Nanobody substitutions against UPF0738 protein BpOF4_01860

Target, UPF0738 protein BpOF4_01860: MKKLNVLEITKNSEGYAAACEHTFTQDEIKGIKAGERMLVDSDGLALIYIIEDDEQFYYVSFGQNTWPMLDEAYKTETPLILEFDSNHTLELVQLHAELDFLLENIEGNSNYGEELETAVCEVFKKTV

Starting nanobody (VHH), numbered sequentially rather than by an antibody scheme: EVQLVESGGGLVQAGGSLRLSCVASGINIEGEPMAWYRQPPGNERDWVATIFGSAKEYADSVKGRFTVSRDNAKNTLYLQMNSLEPEDTATYYCWDERRNIWGQGTLVTVSS

The predicted pose of the binder on its target:
């Protein structure tokens, strides 16, 4: 499975920027687009955003260390930008809607596992 | 209510082929990330294949032998399994990854 780990999310004047590990060439990056779907990685305790090119898809993994900043972007409906390097970025469109859908599905759903549900609720749903 | 129903499992000799189907209801699977998993007897579920749009990914153990596909008009996910080996014996499940919904499974037994 092809996975890109997000190292950190930082806030800037244009929104939130997610720095990720990758091995793409510059030509490969040009062909990558937002998949507009998010998943849960229950075993890894991570939230996944799918990106794709014409041949393959890749999982952008938001580990627990990134969740506080991800939650800020989510709650303020501020764009989250995936940064491959200083010159190549990708807006993760539909992130708010997809994350909203995931959080609703996780709540009270034992199929995701108690550990994931607890971790998600502690960060994303504290304000209830 | 979202339901996934697998079918097409059975007994097959090594070297044979089977095509599994997973019929979805309550959702439109077009554009959704969908997966096949398998659970060998007495073992954990292992990832087999994932499809998202036209993109497909396979576990190394099945690359070149298995093909995942989708028929959007029938709202059905397929797994074409060729060159089957006894190690492929398992209950096969389809999975809506985004909603975390599993089918009931269909048993595939590969005899030597």
């Amino acid at each position: 499975m092809k996975k890109l780990n997000v190292l950190e999310i930082t806030k800037n004047s244009e929104g939130y920027a997610a720095a990720c590990e990758h091995t793409f060439t510059q030509d490969e990056i040009k062909g990558i687009k937002a998949g507009e779907r998010m998943l849960v990685d229950s075993d890894g305790l991570a939230l996944i955003y799918i990106i794709e090119d014409d041949e393959q898809f890749y999982y952008v993994s938001f580990g627990q260390n990134t969740w506080p900043m991800l939650d800020e972007a989510y709650k303020t409906e501020t764009p989250l930008i995936l940064e491959f390097d200083s010159n190549h970025t990708l807006e993760l469109v539909q992130l708010h809607a997809e994350l909203d859908f995931l959080l609703e599905n996780i709540e009270g759903n034992s199929n995701y596992g108690e550990e994931l549900e607890t971790a998600v609720c502690e960060v994303f749903k504290k304000t209830v | 209510e979202v339901q996934l129903v697998e079918s097409g499992g059975g007994l097959v000799q090594a070297g044979g082929s089977l095509r599994l189907s997973c019929v979805a209801s309550g959702i439109n699977i077009e554009g959704e990330p969908m997966a096949w998993y398998r659970q060998p007897p007495g073992n954990e579920r292992d990832w087999v294949a994932t499809i998202f749009g036209s993109a497909k990914e396979y576990a190394d153990s099945v690359k070149g032998r298995f093909t995942v596909s989708r028929d959007n008009a029938k709202n059905t996910l397929y797994l074409q399994m060729n060159s089957l080996e006894p190690e492929d014996t398992a209950t096969y499940y389809c999975w809506d990854e985004r909603r975390n919904i599993w089918g009931q499974g269909t048993l595939v037994t590969v005899s030597s």

All structures and binding effects described here are computed estimates and would need to be confirmed by experiment.

The first mutant carries P33Q in CDR1 and scores below the starting design, which serves as the reference. Binder Pro33 rests against target Arg37, Leu39 and Ile50, whereas the glutamine mutant cannot be placed on the target with confidence. A compact, nonpolar ring probably suits this largely hydrophobic patch better than a flexible amide does, and it may also steady the loop.

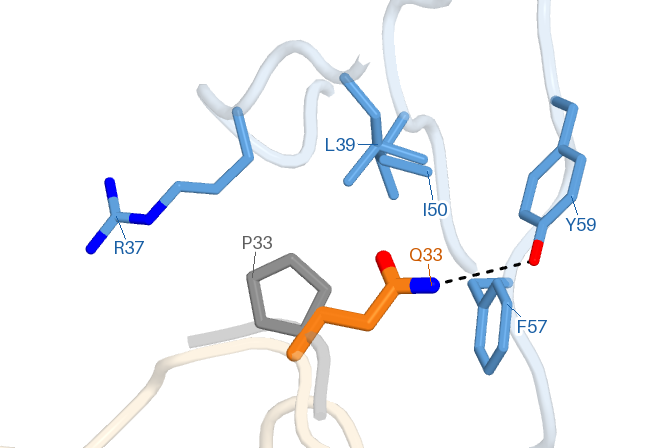
P33Q, with the old side chain in gray, the new one in orange, and target residues including Arg37, Leu39 and Ile50 in blue. The close-ups each come from a single predicted structure, whose polar contacts are dashed; the text follows the consensus of the predictions, so the two can differ.

With F52M in CDR2 and R98I in CDR3, the modelled interface deteriorates. In the reference, binder Phe52 lies against target Gly35, Arg37, Ile50 and Phe57. Binder Arg98 forms a salt bridge with target Glu98 and touches target Phe101 and Arg37, despite sharing the latter's charge. The mutant gives up both an aromatic ring and a charge and has no reliable pose, so either loss could be responsible.

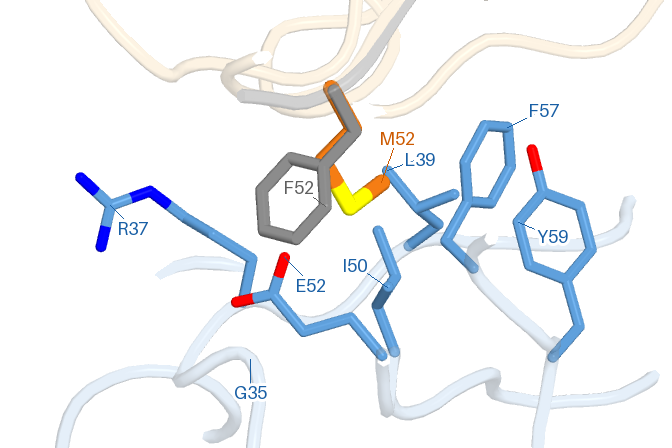
F52M, laid onto the reference pose, among target residues including Gly35, Arg37, Ile50 and Phe57.

E57W in CDR2 is expected to reduce affinity. Binder Glu57 pairs with target Lys2 in a salt bridge and leans on target Phe57. No dependable arrangement emerges for tryptophan, which cannot keep the charge pair and may be too bulky for the site.

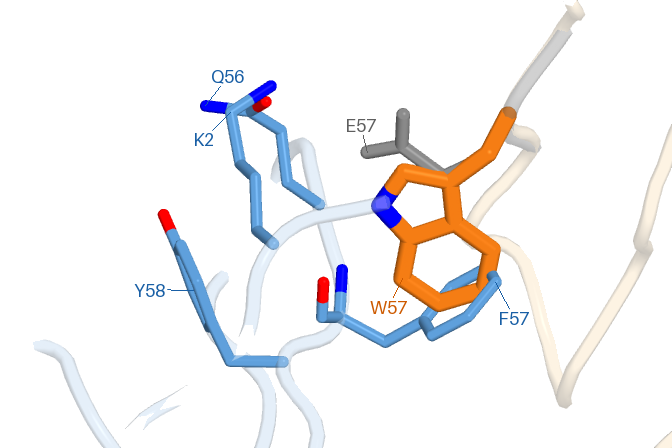
E57W, laid onto the reference pose, with target Lys2, Gln56, Phe57 and Tyr58.

Combining F52L and A55N, both in CDR2, makes the modelled interaction weaker. Binder Ala55 sits against target Gln56 and Phe57, next to the patch covered by binder Phe52. Leucine offers less flat surface than phenylalanine, and asparagine needs more room than alanine. The mutant's placement is uncertain, and the two effects cannot be separated.

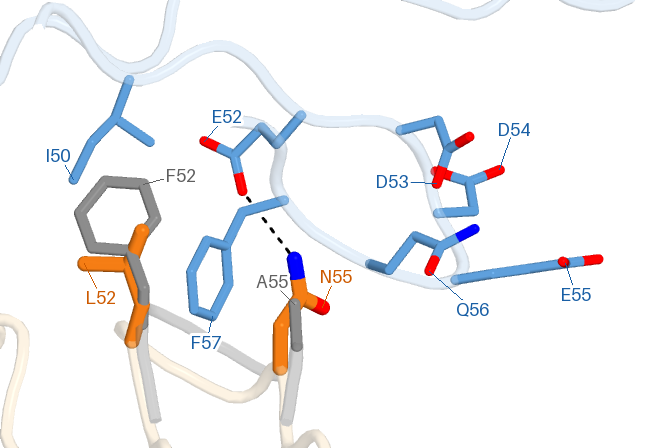
F52L and A55N beside target residues including Ile50, Glu52, Gln56 and Phe57.

The CDR2 mutant T50R scores below the reference. Binder Thr50 contacts target Phe57, and with arginine here the complex is no longer modelled with confidence. A long, charged side chain is plausibly hard to fit where a short one meets an aromatic residue.

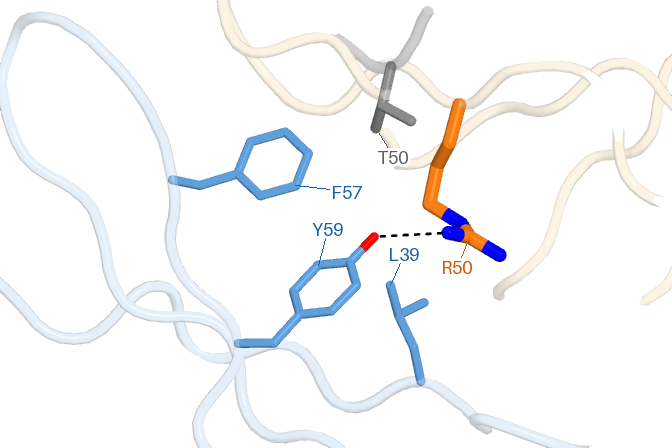
T50R with target Leu39, Phe57 and Tyr59.

When F52M is made alone, the modelled interface deteriorates. No well-defined contacts replace those of the binder's ring with target Gly35, Arg37, Ile50 and Phe57. This substitution is therefore unfavorable even without R98I. Since methionine is also hydrophobic, the ring's shape and rigidity seem to matter, which would fit the leucine-containing mutant too.

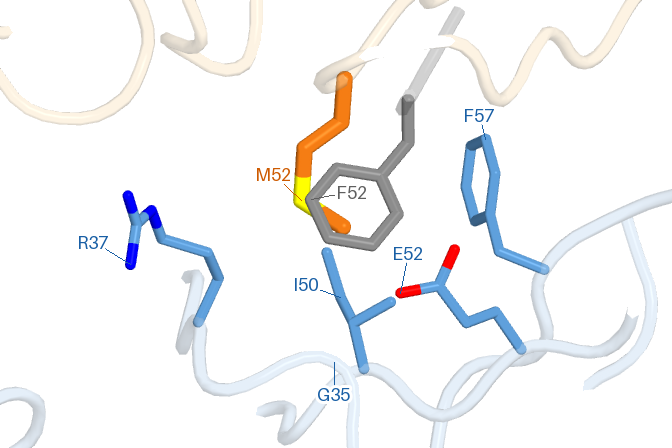
F52M with target Gly35, Arg37, Ile50, Glu52 and Phe57.

E32Q in CDR1 gives a weaker modelled interaction. Binder Glu32 forms a salt bridge with target Arg37, while the mutant has no trustworthy pose. Glutamine keeps nearly the same size but is neutral, so the lost negative charge is the likely cause.

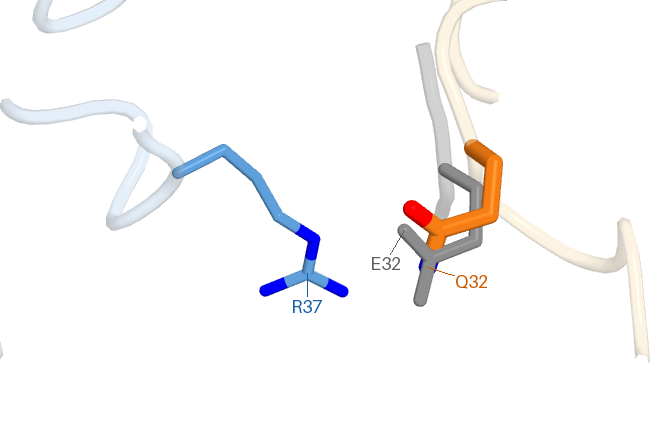
E32Q beside target Arg37.

With N100K in CDR3, the modelled interface improves. Binder Asn100 touches target Asn111 and Tyr112 and hydrogen-bonds to the Asn111 backbone. Lys100 keeps both neighbors, has a backbone hydrogen bond with Asn111, and also reaches target Val40, resting against it and hydrogen-bonding to its backbone. The longer reach apparently outweighs two losses elsewhere: the salt bridge from binder Glu57 to target Lys2, and the packing of binder Glu97 against target Leu39. This mutant becomes the reference.

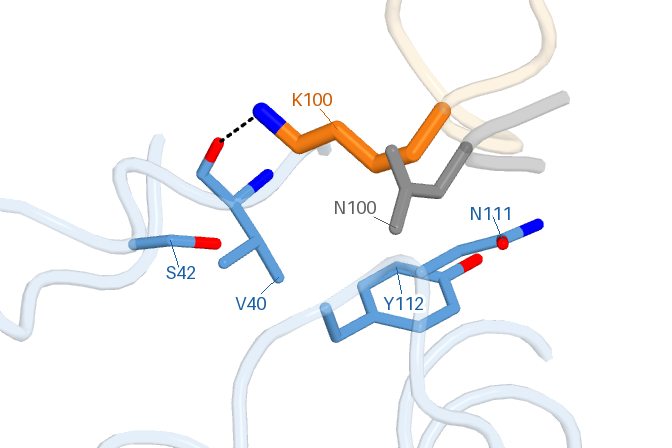
N100K with target Val40, Ser42, Asn111 and Tyr112.

The CDR3 pair E97G and R98L scores far below the new reference. Binder Glu97 only grazes target Leu39 and Tyr59. Binder Arg98 is much more engaged, now adding a hydrogen bond to the target Met38 backbone and a backbone hydrogen bond with target Tyr112 to its earlier contacts. The mutant cannot be positioned reliably. Losing arginine is a plausible cause, but glycine could also loosen the loop, and the pair does not distinguish them.

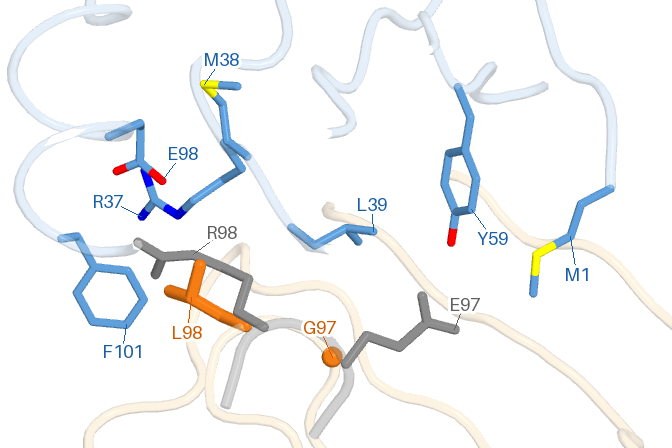
E97G and R98L, laid onto the reference pose, with target residues including Met38, Leu39, Tyr59 and Glu98.

R98T by itself is expected to reduce affinity sharply. Threonine is short and neutral, so it cannot reproduce the salt bridge to target Glu98 and is unlikely to reach the target Met38 backbone. No convincing complex is predicted. Any relief from repulsion by target Arg37 seems small beside these losses.

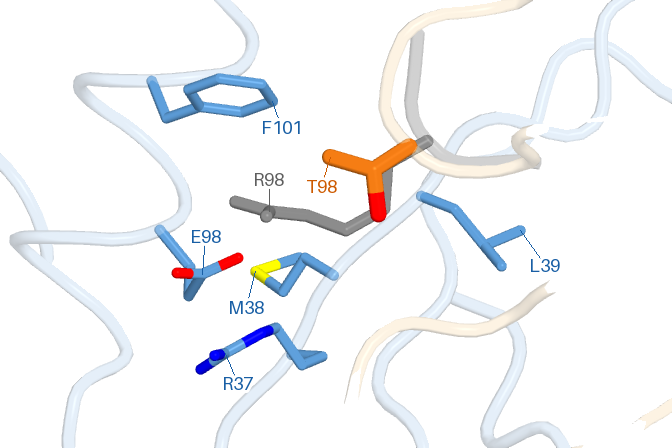
R98T, laid onto the reference pose, with target Arg37, Met38, Leu39, Glu98 and Phe101.

The modelled interaction gets much weaker with R98H. Histidine has a ring that could in principle meet target Phe101, yet the mutant's pose is unresolved. It is shorter than arginine and mostly uncharged at neutral pH, which again suggests a need for reach and positive charge near target Glu98.

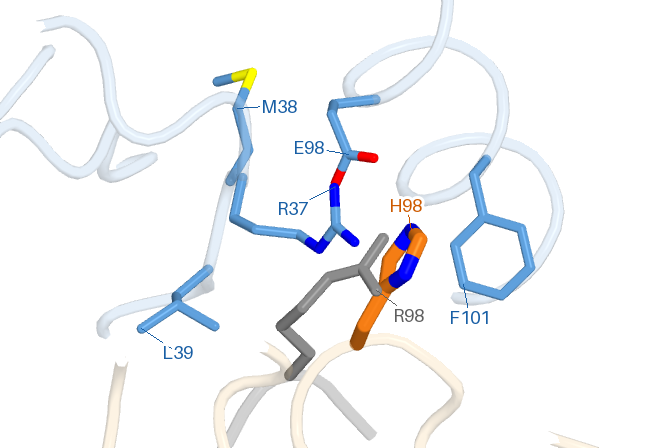
R98H with target Arg37, Met38, Leu39, Glu98 and Phe101.

A55V in CDR2 makes the modelled interface deteriorate severely. The contacts of binder Ala55 with target Gln56 and Phe57 give way to an uncertain placement. Valine adds only two methyl groups, so space here is probably tight, a reading consistent with the earlier mutant containing A55N.

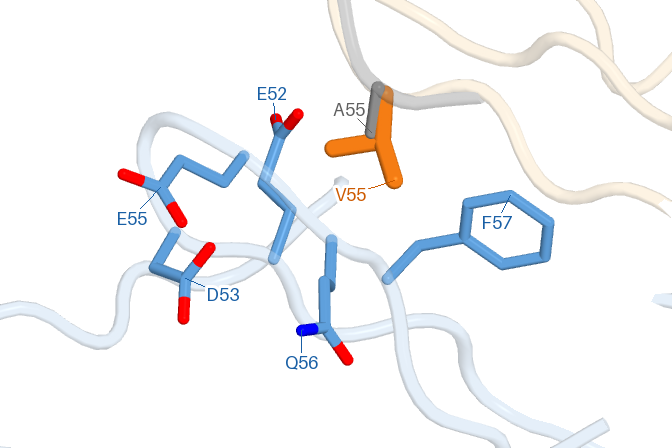
A55V, laid onto the reference pose, near target residues including Glu55, Gln56 and Phe57.

E32W in CDR1 scores far below the reference. It removes the salt bridge from binder Glu32 to target Arg37, and no credible pose shows the indole ring compensating. As with glutamine, the missing charge is a likely cause, and bulk may add to it.

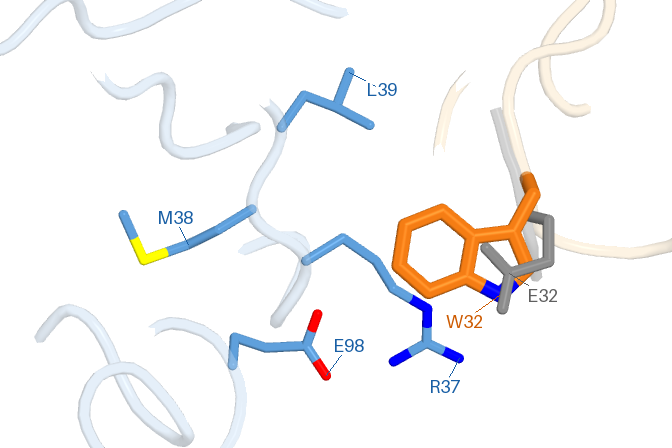
E32W with target Arg37, Met38, Leu39 and Glu98.

Together, G31V in CDR1 and E57D in CDR2 are expected to enhance affinity. Binder Val31 keeps the backbone hydrogen bond that glycine makes to target Arg37 and adds side-chain packing against that residue. Binder Asp57 stays against target Phe57 and gains a hydrogen bond to the target Met1 backbone, perhaps because the shorter side chain positions its carboxylate better. This mutant alone cannot show which substitution matters. Both join N100K in the reference.

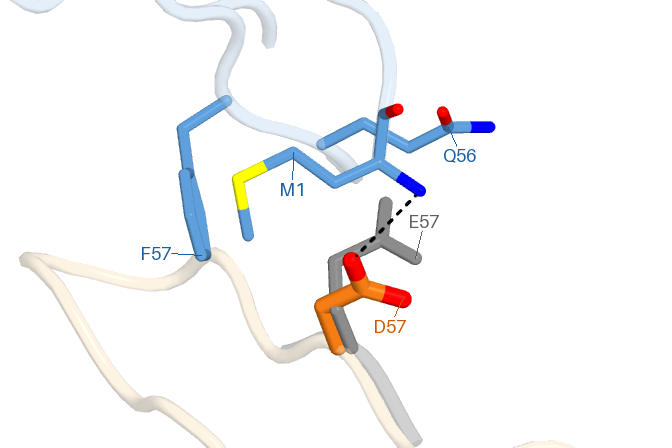
E57D with target Met1, Gln56 and Phe57.

With R98G in CDR3, the modelled interaction becomes far weaker. Glycine removes the whole side chain that engages target Arg37, Met38, Glu98 and Phe101, and the binder has no clear position on the target. Because glycine adds no bulk, the result points to lost arginine contacts, rather than crowding, as the common problem at this position.

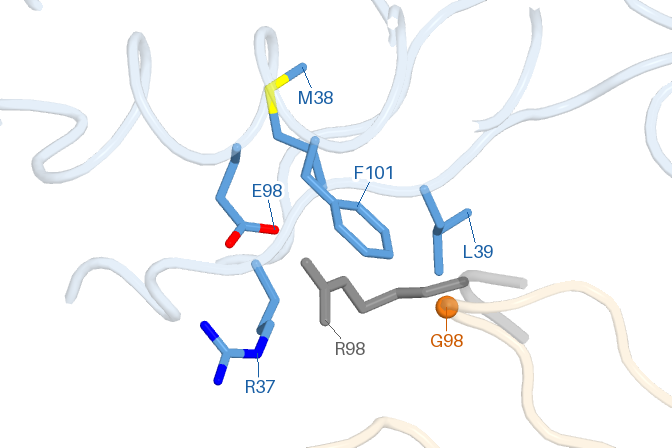
R98G, laid onto the reference pose, with target Arg37, Met38, Leu39, Glu98 and Phe101.

Pairing F52L in CDR2 with K100H in CDR3 is expected to reduce affinity greatly. In the reference, binder Phe52 touches target Glu52 as well as its original partners, and binder Lys100 spans target Val40, Asn111 and Tyr112. Leucine lacks the aromatic face, and histidine probably lacks the reach to Val40. The mutant yields no dependable structure, and each substitution's share is unknown.

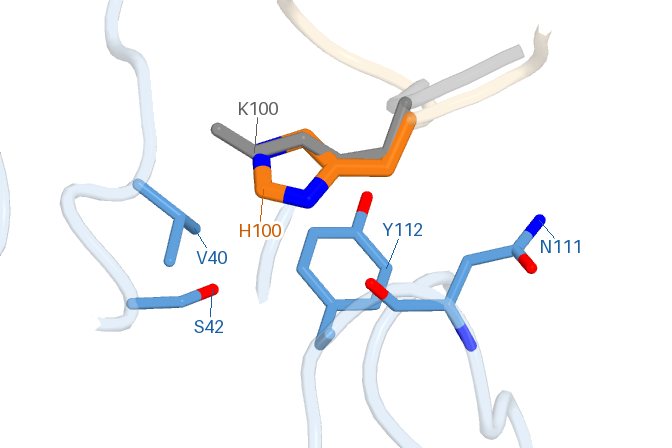
K100H with target Val40, Ser42, Asn111 and Tyr112.

The reversion V31G in CDR1 scores about level with the reference. Glycine gives up valine's packing against target Arg37 but retains the backbone hydrogen bond. That packing thus appears to add little, which points to E57D as the main source of the earlier gain. The reference keeps Val31.

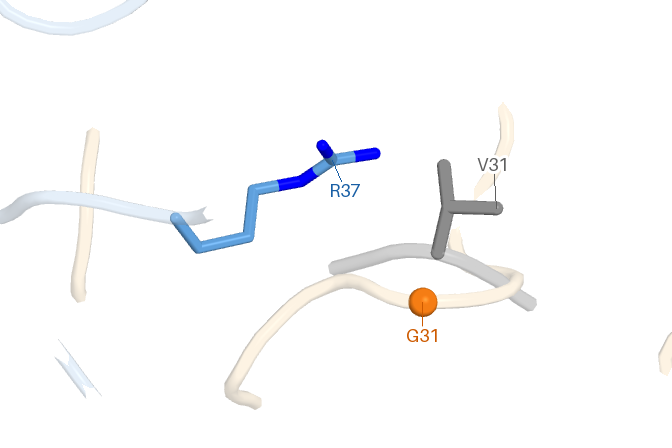
V31G beside target Arg37.

With G53H in CDR2, the modelled interface improves greatly. Binder Gly53 has no consistent contact with the target, whereas His53 lies against target Glu52 and hydrogen-bonds to it. An imidazole can donate a hydrogen bond to a carboxylate while offering a flat surface for packing, so the gain plausibly comes from putting an unused position to work. This mutant becomes the reference.

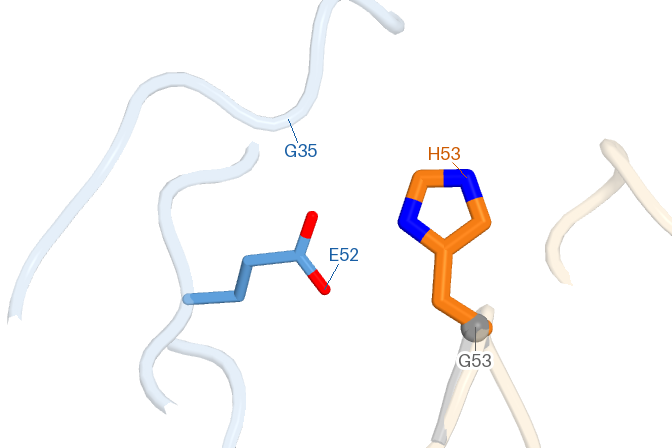
G53H with target Gly35 and Glu52.

The best design overall carries G31V, G53H, E57D and N100K. It scores far above the starting nanobody, and its interface is predicted with confidence.

Final sequence: EVQLVESGGGLVQAGGSLRLSCVASGINIEVEPMAWYRQPPGNERDWVATIFHSAKDYADSVKGRFTVSRDNAKNTLYLQMNSLEPEDTATYYCWDERRKIWGQGTLVTVSS

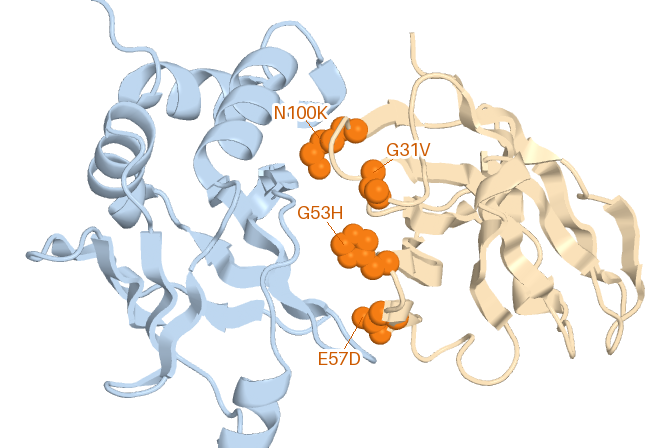
The whole final complex, with the target in pale blue, the binder in pale orange, and the side chains that differ from the start as orange spheres.

Against this target, the predictions favor two long, positively charged side chains in CDR3. Binder Arg98 pairs with target Glu98 and lies against target Arg37, Leu39 and Phe101, while binder Lys100 links the target Val40 backbone to Asn111 and Tyr112. In CDR2 they favor an aromatic Phe52 over the patch around target Ile50 and Phe57, with a hydrogen-bonding His53 beside it facing target Glu52.

Around these, compact binder residues are preferred: Pro33 against target Ile50, and Thr50, Ala55 and Asp57 against target Phe57. Binder position 31 appears to work mainly through its backbone and accepts either glycine or valine. The comparisons support keeping binder Glu32 and Asp57, although their respective bonds to target Arg37 and Met1 are not among the final model's contacts, so the reasons remain tentative.

The predictions argue against adding bulk at binder positions 33, 50, 55 and 57, neutralizing Glu32, or trading the Phe52 ring for an aliphatic side chain. They also argue against giving up binder Arg98 for a shorter, neutral residue, even though it sits close to a positive charge on the target.